# Designing a nanobody against sulfide dehydrogenase

The target was sulfide dehydrogenase from Pseudomonadota: MKKIYLFSYLILFFSNSLIAQADSVMKLGLEVYNNKAQCGVCHILQTAGSEGQIGPNLDQLKPQVGQIISAVTNGIGVMPAFEGILTVEEIEAVAYYVSKSTNK

The binder began as this nanobody, numbered sequentially rather than by an antibody scheme: DVQLVESGGGLVQAGGSLRLSCAASGFTIDDPNSYWGRQAPGKGREWVSDINLGTGKTYYASSVKGRFTISRDNAKNTLYLQMNNLKPEDTALYYCVKVHETESSVRFVWGQGTQVTVSS

All structures, and the effect of every mutation, were inferred from computational predictions rather than measured.

## The CDR1 and CDR3 loops

The first variant carried P32E in the binder's CDR1, and it ranked higher than the starting design. Pro32 had only grazed the target's Gln64, whereas Glu32 formed a salt bridge with Lys100 on a target helix. The binder's Val99 also came to rest against target Val65. Giving the lysine another acidic partner probably helped, and this variant became the template for further mutations.

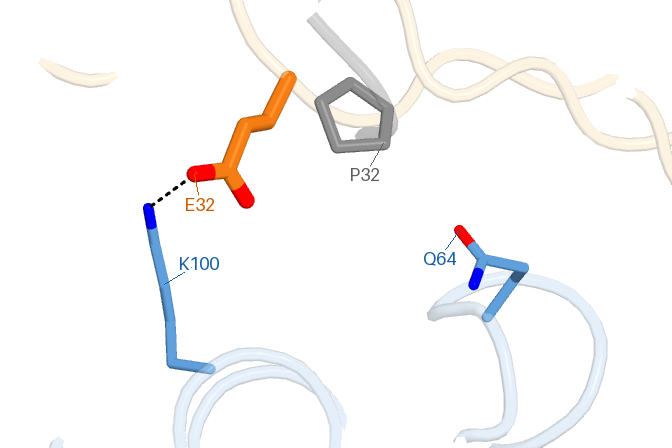
P32E, with the old side chain in gray, the new one in orange and target residues Gln64 and Lys100 in blue. Each close-up shows one of several predicted models, with close polar atoms joined by dashes; only those that persist from model to model count as bonds in the text.

S104A, in CDR3, left the ranking essentially unchanged. Ser104 had brushed the target's Gln21, and alanine made similarly faint contact with Ile19 and Ala22. The serine hydroxyl apparently contributed little, and the template stayed as it was.

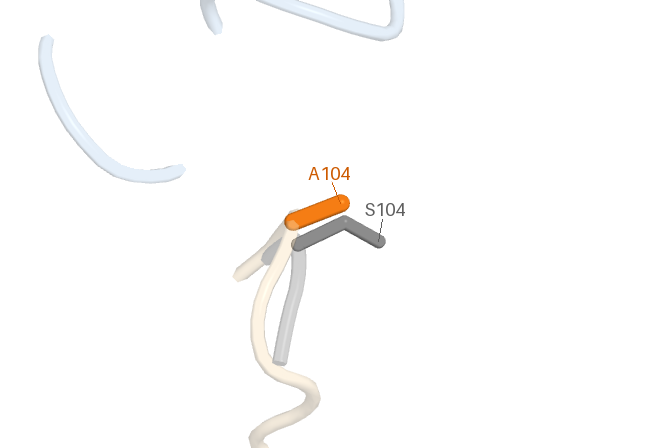
S104A, with the old binder laid onto the new pose and no target residue near enough to draw.

Back in CDR1, Y35F was expected to enhance affinity and was carried forward. Both rings lay against the target's Val65, Gly66 and Ile69, so the contacts alone did not explain the gain. This stretch of helix is nonpolar, however, and may suit a ring with no hydroxyl to pull out of water.

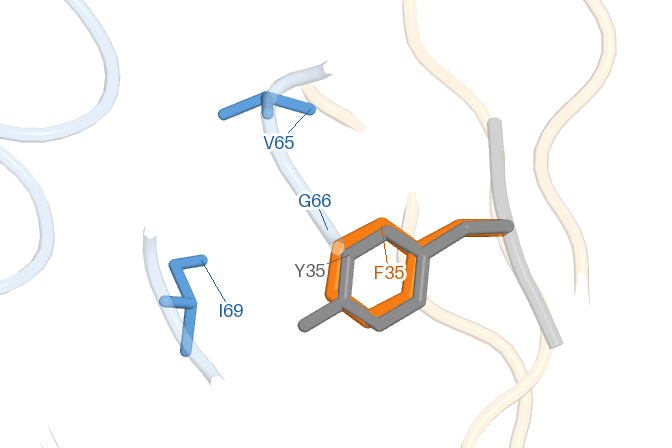
Y35F beside target residues Val65, Gly66 and Ile69.

With N33F, also in CDR1, the design ranked about level with the template. Asn33 had rested on the target's Val65, and the larger phenylalanine reached Ser99 and Lys100 as well. The broader contact brought no clear benefit, so the variant was set aside.

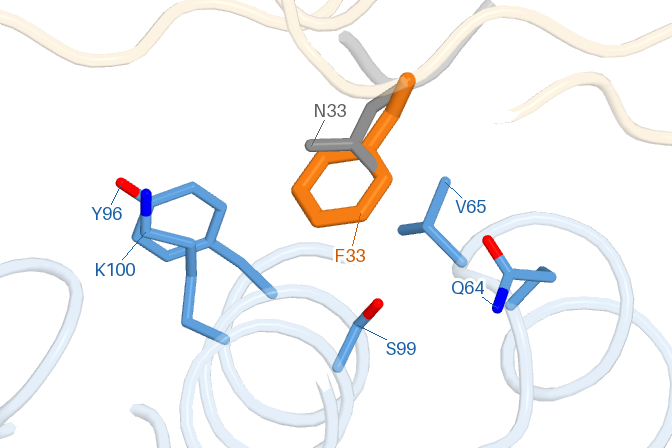
N33F among target residues Gln64, Val65, Tyr96, Ser99 and Lys100.

S104Y placed an aromatic ring in CDR3 and made no appreciable difference to predicted affinity. Serine's light touch on the target's Gln21 disappeared, and the tyrosine found no lasting partner. The template kept its serine.

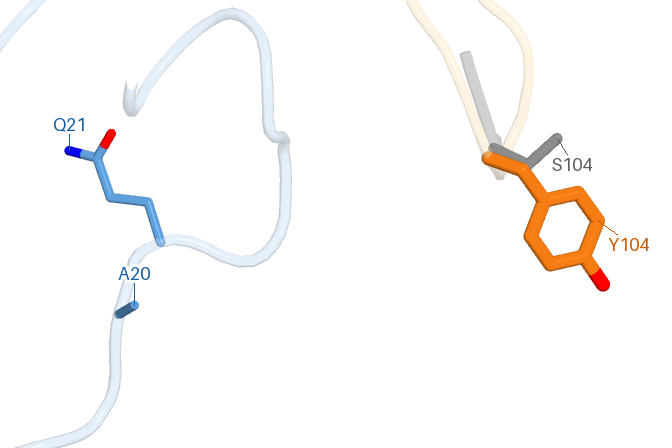
S104Y with target residues Ala20 and Gln21.

## CDR2 and its surroundings

The next variant combined G54R and Y59L in CDR2 with S104Y in CDR3, and it ranked higher. Gly54 had made no stable contact, while Arg54 just reached the target's Asn103. Leu59 lay against target Gln64, as the tyrosine had, and Tyr104 settled on target Leu18.

Elsewhere, the binder's Trp47 gained contact with target Ser70, and its Asp50 pressed against target Gly66 and hydrogen-bonded to the backbone of Gln67. The binder's Phe35 lost contact with target Val65. No single mutation could be credited with the gain, and all three entered the template.

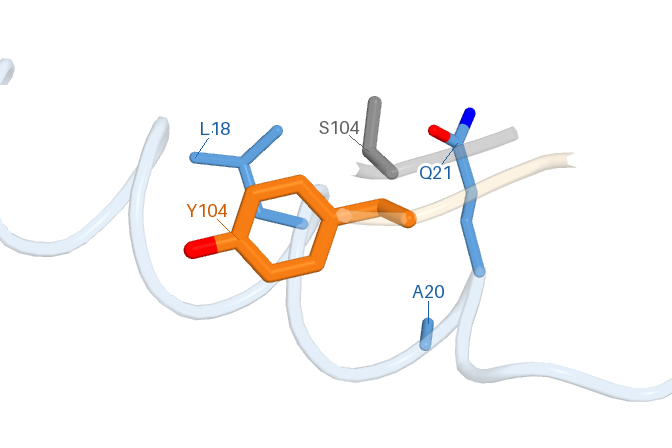
S104Y in the combined variant, with target residues Leu18, Ala20 and Gln21.

N52E, in CDR2, was expected to reduce affinity and was dropped. The backbone of Asn52 had hydrogen-bonded to Gln64, in a target loop, but Glu52 only skimmed that residue. The binder's Lys57 lost its own backbone bond to Gln64, although Phe35 regained target Val65. The longer, charged side chain may have shifted CDR2: even a backbone contact can depend on the side chain attached.

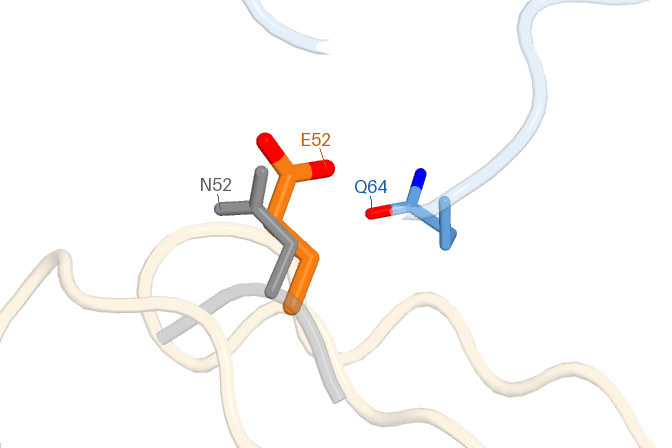
N52E next to the target's Gln64.

Removing a CDR2 side chain with D50G left the ranking about where it was. Asp50 had lain against the target's Gln64 and Gly66 and hydrogen-bonded to the backbone of Gly66 and Gln67, whereas glycine hardly reached Gln64. The binder's Asn52 and Lys57 also lost their bonds to Gln64, and its Trp47 left target Ser70.

In exchange, the binder's Trp47 and the backbone of its Ser34 bonded to Gln64, and Phe35 met target Val65. This rearrangement may have offset the losses. The template retained Asp50.

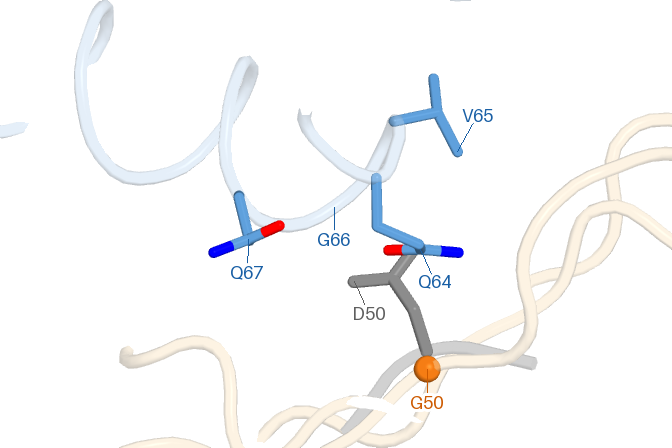
D50G with target residues Gln64, Val65, Gly66 and Gln67.

One position along, I51Y ranked lower and was not kept. Ile51 had been in marginal contact with the target's Gln64, and tyrosine made no consistent contact. The larger effects were indirect: the binder's Asn52 and Lys57 lost their bonds to Gln64, and Glu32 lost its salt bridge to target Lys100, though Phe35 picked up target Val65. A bulky ring here probably disturbed how the binding loops sat.

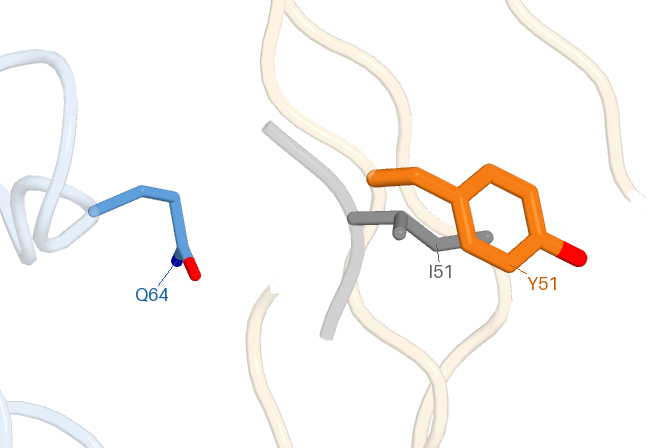
I51Y and the target's Gln64.

A variant joining I51Q in CDR2 to E101D and S105Q in CDR3 ranked far lower. Gln51 gave up isoleucine's slight contact with target Gln64. Asp101 preserved glutamate's packing and hydrogen bond with target Tyr96 and its salt bridge with Lys100. Gln105 leaned on target Ile19, where serine had brushed Gln21.

Other binder residues suffered: Glu32 lost its salt bridge to target Lys100, Asn33 its contact with Val65, and Asp50 its bond to the Gly66 backbone. The drop could not be assigned to any one mutation, and none was retained.

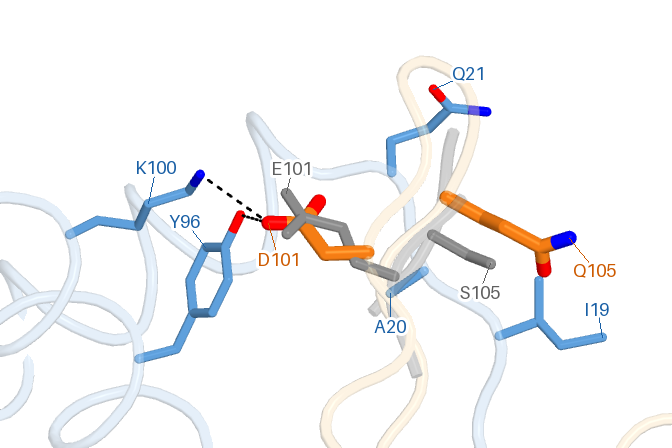
E101D and S105Q with target residues Ile19, Ala20, Gln21, Tyr96 and Lys100.

## CDR1 and the edge of the interface

N33F was tried again on the current template, where it was expected to enhance affinity. Asn33 had contacted only the target's Val65, while Phe33 nestled among Val65, Tyr96, Ser99 and Lys100, spanning two helical stretches. The binder's Phe35 also recovered its contact with Val65.

Target Tyr96 had not been among the ring's partners in the earlier attempt, so the mutations adopted in between may have let it fit better. Phe33 joined the template, showing that a mutation that is neutral in one background can be worth retesting in another.

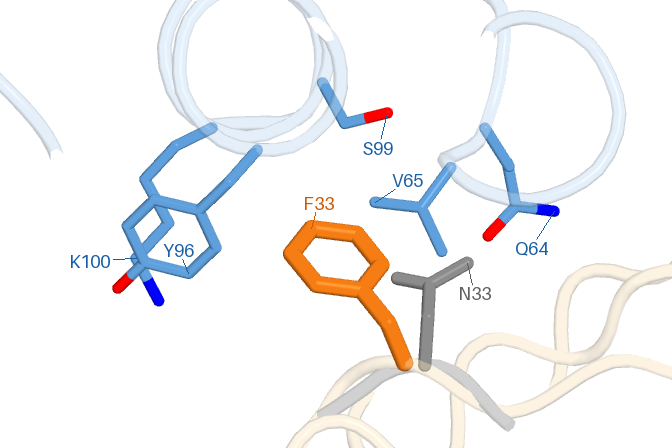
N33F on the updated template, with target residues Gln64, Val65, Tyr96, Ser99 and Lys100.

The CDR3 reversion Y104S ranked neither clearly higher nor lower. By now Tyr104 only grazed the target's Leu18, Ile19 and Ala22, and serine did the same with Gln21 and Ala22. Tyr104 stayed, but the result suggested that the earlier combined gain owed more to G54R, Y59L or both.

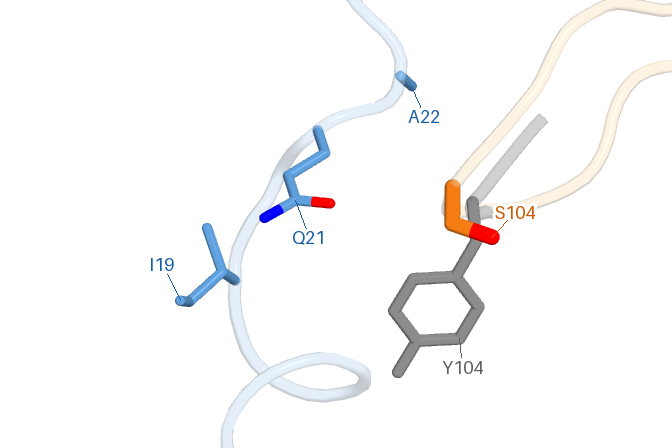
Y104S with target residues Ile19, Gln21 and Ala22.

I29S, in CDR1, ranked higher and became part of the template. Neither isoleucine nor serine held a steady contact with the target, so the contacts offered no explanation. An effect on the shape of CDR1 is possible, but that is a guess.

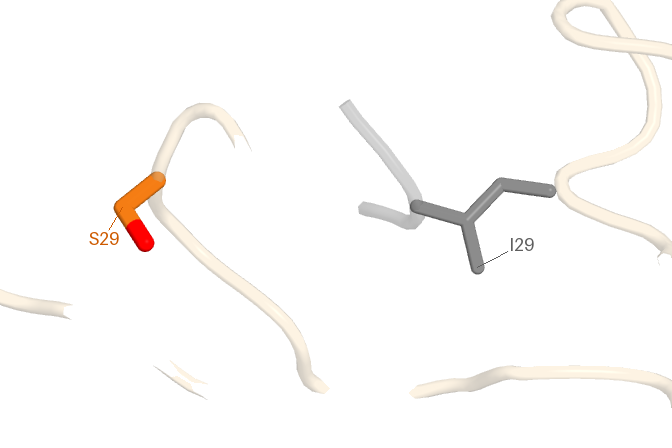
I29S, with the old binder laid onto the new pose and no target residue close enough to show.

Predicted affinity hardly moved with S105G in CDR3. Ser105 had made glancing contact with the target's Gln21, and glycine had no regular partner. Like its neighbor at 104, this side chain seemed dispensable, and the mutation was not adopted.

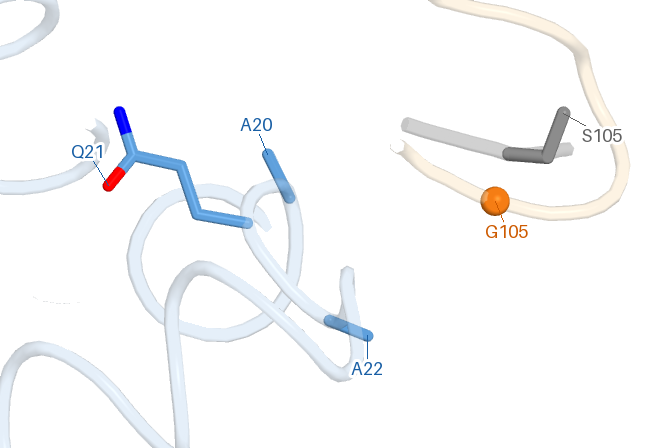
S105G with target residues Ala20, Gln21 and Ala22.

## CDR2 at the start of a target helix

D50H was expected to reduce affinity sharply and was discarded. In the template, the binder's Asp50 sat against target Gln64 and Gly66 and hydrogen-bonded to the backbone of Val65, Gly66 and Gln67. Those residues begin a helix, where free backbone NH groups typically welcome a carboxylate. With histidine, the binder could not be placed reliably on the target, so there were no new contacts to interpret.

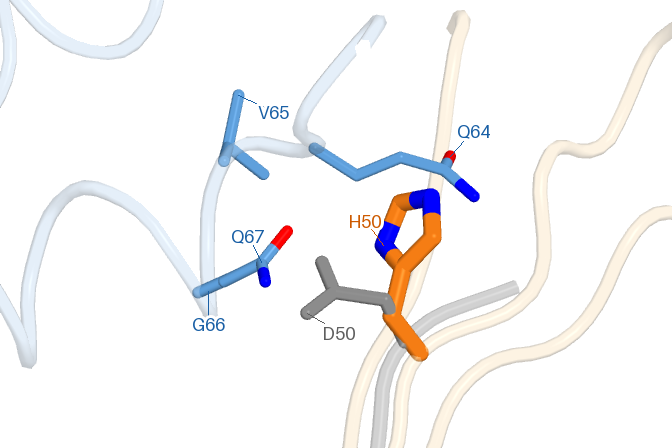
D50H laid onto the template's pose, with target residues Gln64, Val65, Gly66 and Gln67.

D50Y, at the same position, ranked far below the template, which again kept Asp50. The aspartate's hold on the helix gave way to a complex too uncertain to read. Because glycine had been tolerated in an earlier template, lost hydrogen bonds were unlikely to be the whole story. More plausibly, the histidine and tyrosine rings were too large for the space.

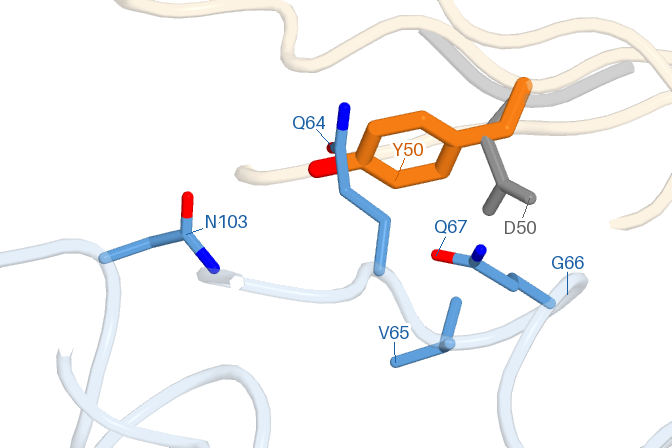
D50Y laid onto the template's pose, with target residues Gln64 to Gln67 and Asn103.

## The loops facing the target's Lys100 and Gln21

The CDR1 mutation E32L ranked lower and was left out. Glu32 had formed a salt bridge with the target's Lys100, which the uncharged leucine merely brushed. The binder's Arg54 also lost a hydrogen bond that it made in the template to the backbone of target Asn103. Together with P32E, this pointed to negative charge as the useful feature at position 32.

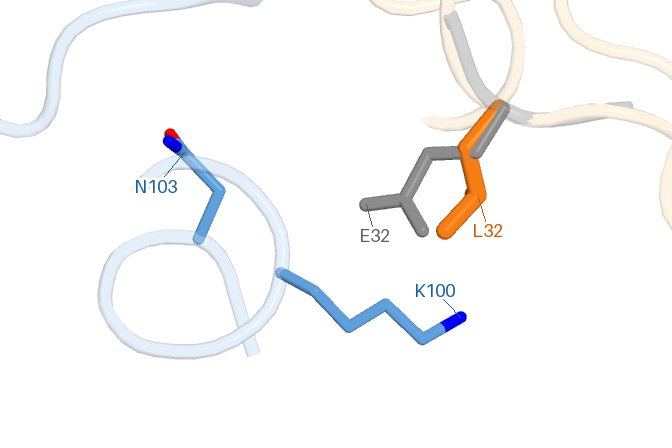
E32L with target residues Lys100 and Asn103.

Enlarging the neighboring ring with F33W was expected to reduce affinity. Tryptophan met the same target residues as phenylalanine, namely Val65, Tyr96, Ser99 and Lys100, but the binder's Glu101 lost its salt bridge to Lys100. The bigger ring may have nudged that pair apart, and Phe33 remained in place.

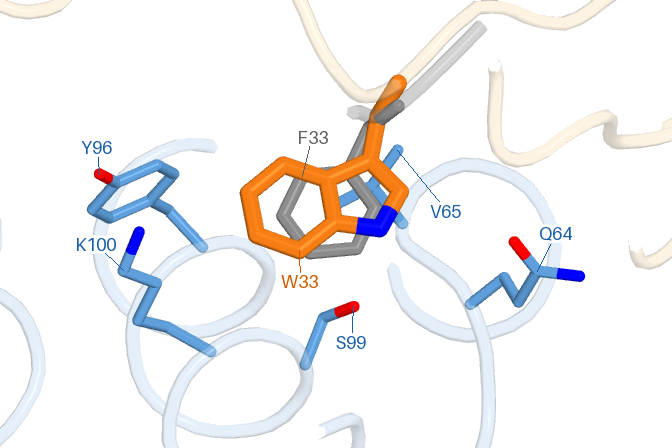
F33W among target residues Gln64, Val65, Tyr96, Ser99 and Lys100.

Y104F, in CDR3, ranked on a par with the template and was not taken up. Tyrosine had lightly touched the target's Gln21 and Ala22, and phenylalanine was just as loosely associated with Leu18 and Gln21. As with every other lone mutation at this position, the choice of side chain seemed to matter little.

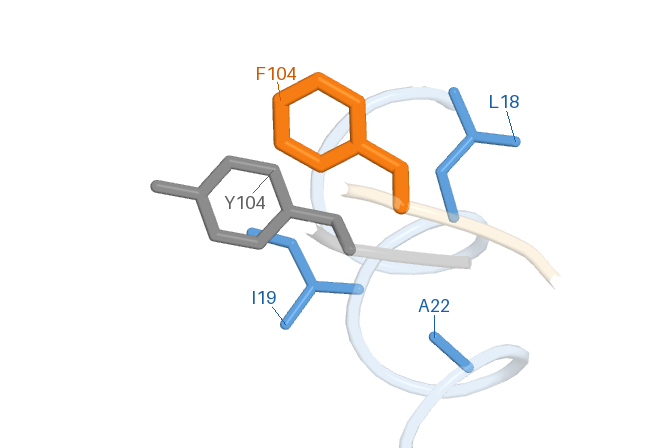
Y104F with target residues Leu18, Ile19 and Ala22.

## The whole interface

The best design carried I29S, P32E, N33F, Y35F, G54R, Y59L and S104Y. It ranked far higher than the starting nanobody, and its interface was predicted with confidence.

Its sequence was: DVQLVESGGGLVQAGGSLRLSCAASGFTSDDEFSFWGRQAPGKGREWVSDINLRTGKTLYASSVKGRFTISRDNAKNTLYLQMNNLKPEDTALYYCVKVHETEYSVRFVWGQGTQVTVSS

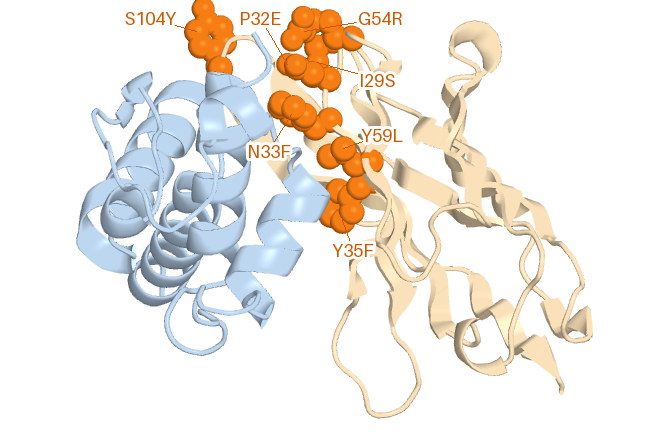
The final complex, with the target in pale blue, the binder in pale orange and the side chains that differ from the start as orange spheres.

The predictions favored a binder that covers the target's helical surface around Val65, Ile69 and Tyr96 with nonpolar side chains. Phenylalanine was the preferred residue among those tried at binder positions 33 and 35, supported by the unchanged Trp47, Val99, Val106 and Phe108. Beside this patch, the target's Lys100 was best served by acidic partners, with the binder's Glu32 joining Glu101.

In CDR2, the predictions favored a small side chain at position 50, where aspartate capped the target helix and glycine was tolerated. They also favored keeping Ile51 and Asn52, with the backbones of Asn52 and Lys57 bonded to target Gln64. Arg54 and Leu59 contacted target Asn103 and Gln64 respectively, though their separate contributions were never tested. In CDR1, Ser29 was preferred without any steady contact.

The changes to avoid, by these predictions, were rings at binder positions 50 and 51, glutamate at 52, tryptophan at 33 and loss of the negative charge at 32. Single mutations at 104 and 105 made little difference, so the better prospects lay in a close nonpolar fit against the target's helices and acidic side chains within reach of its Lys100.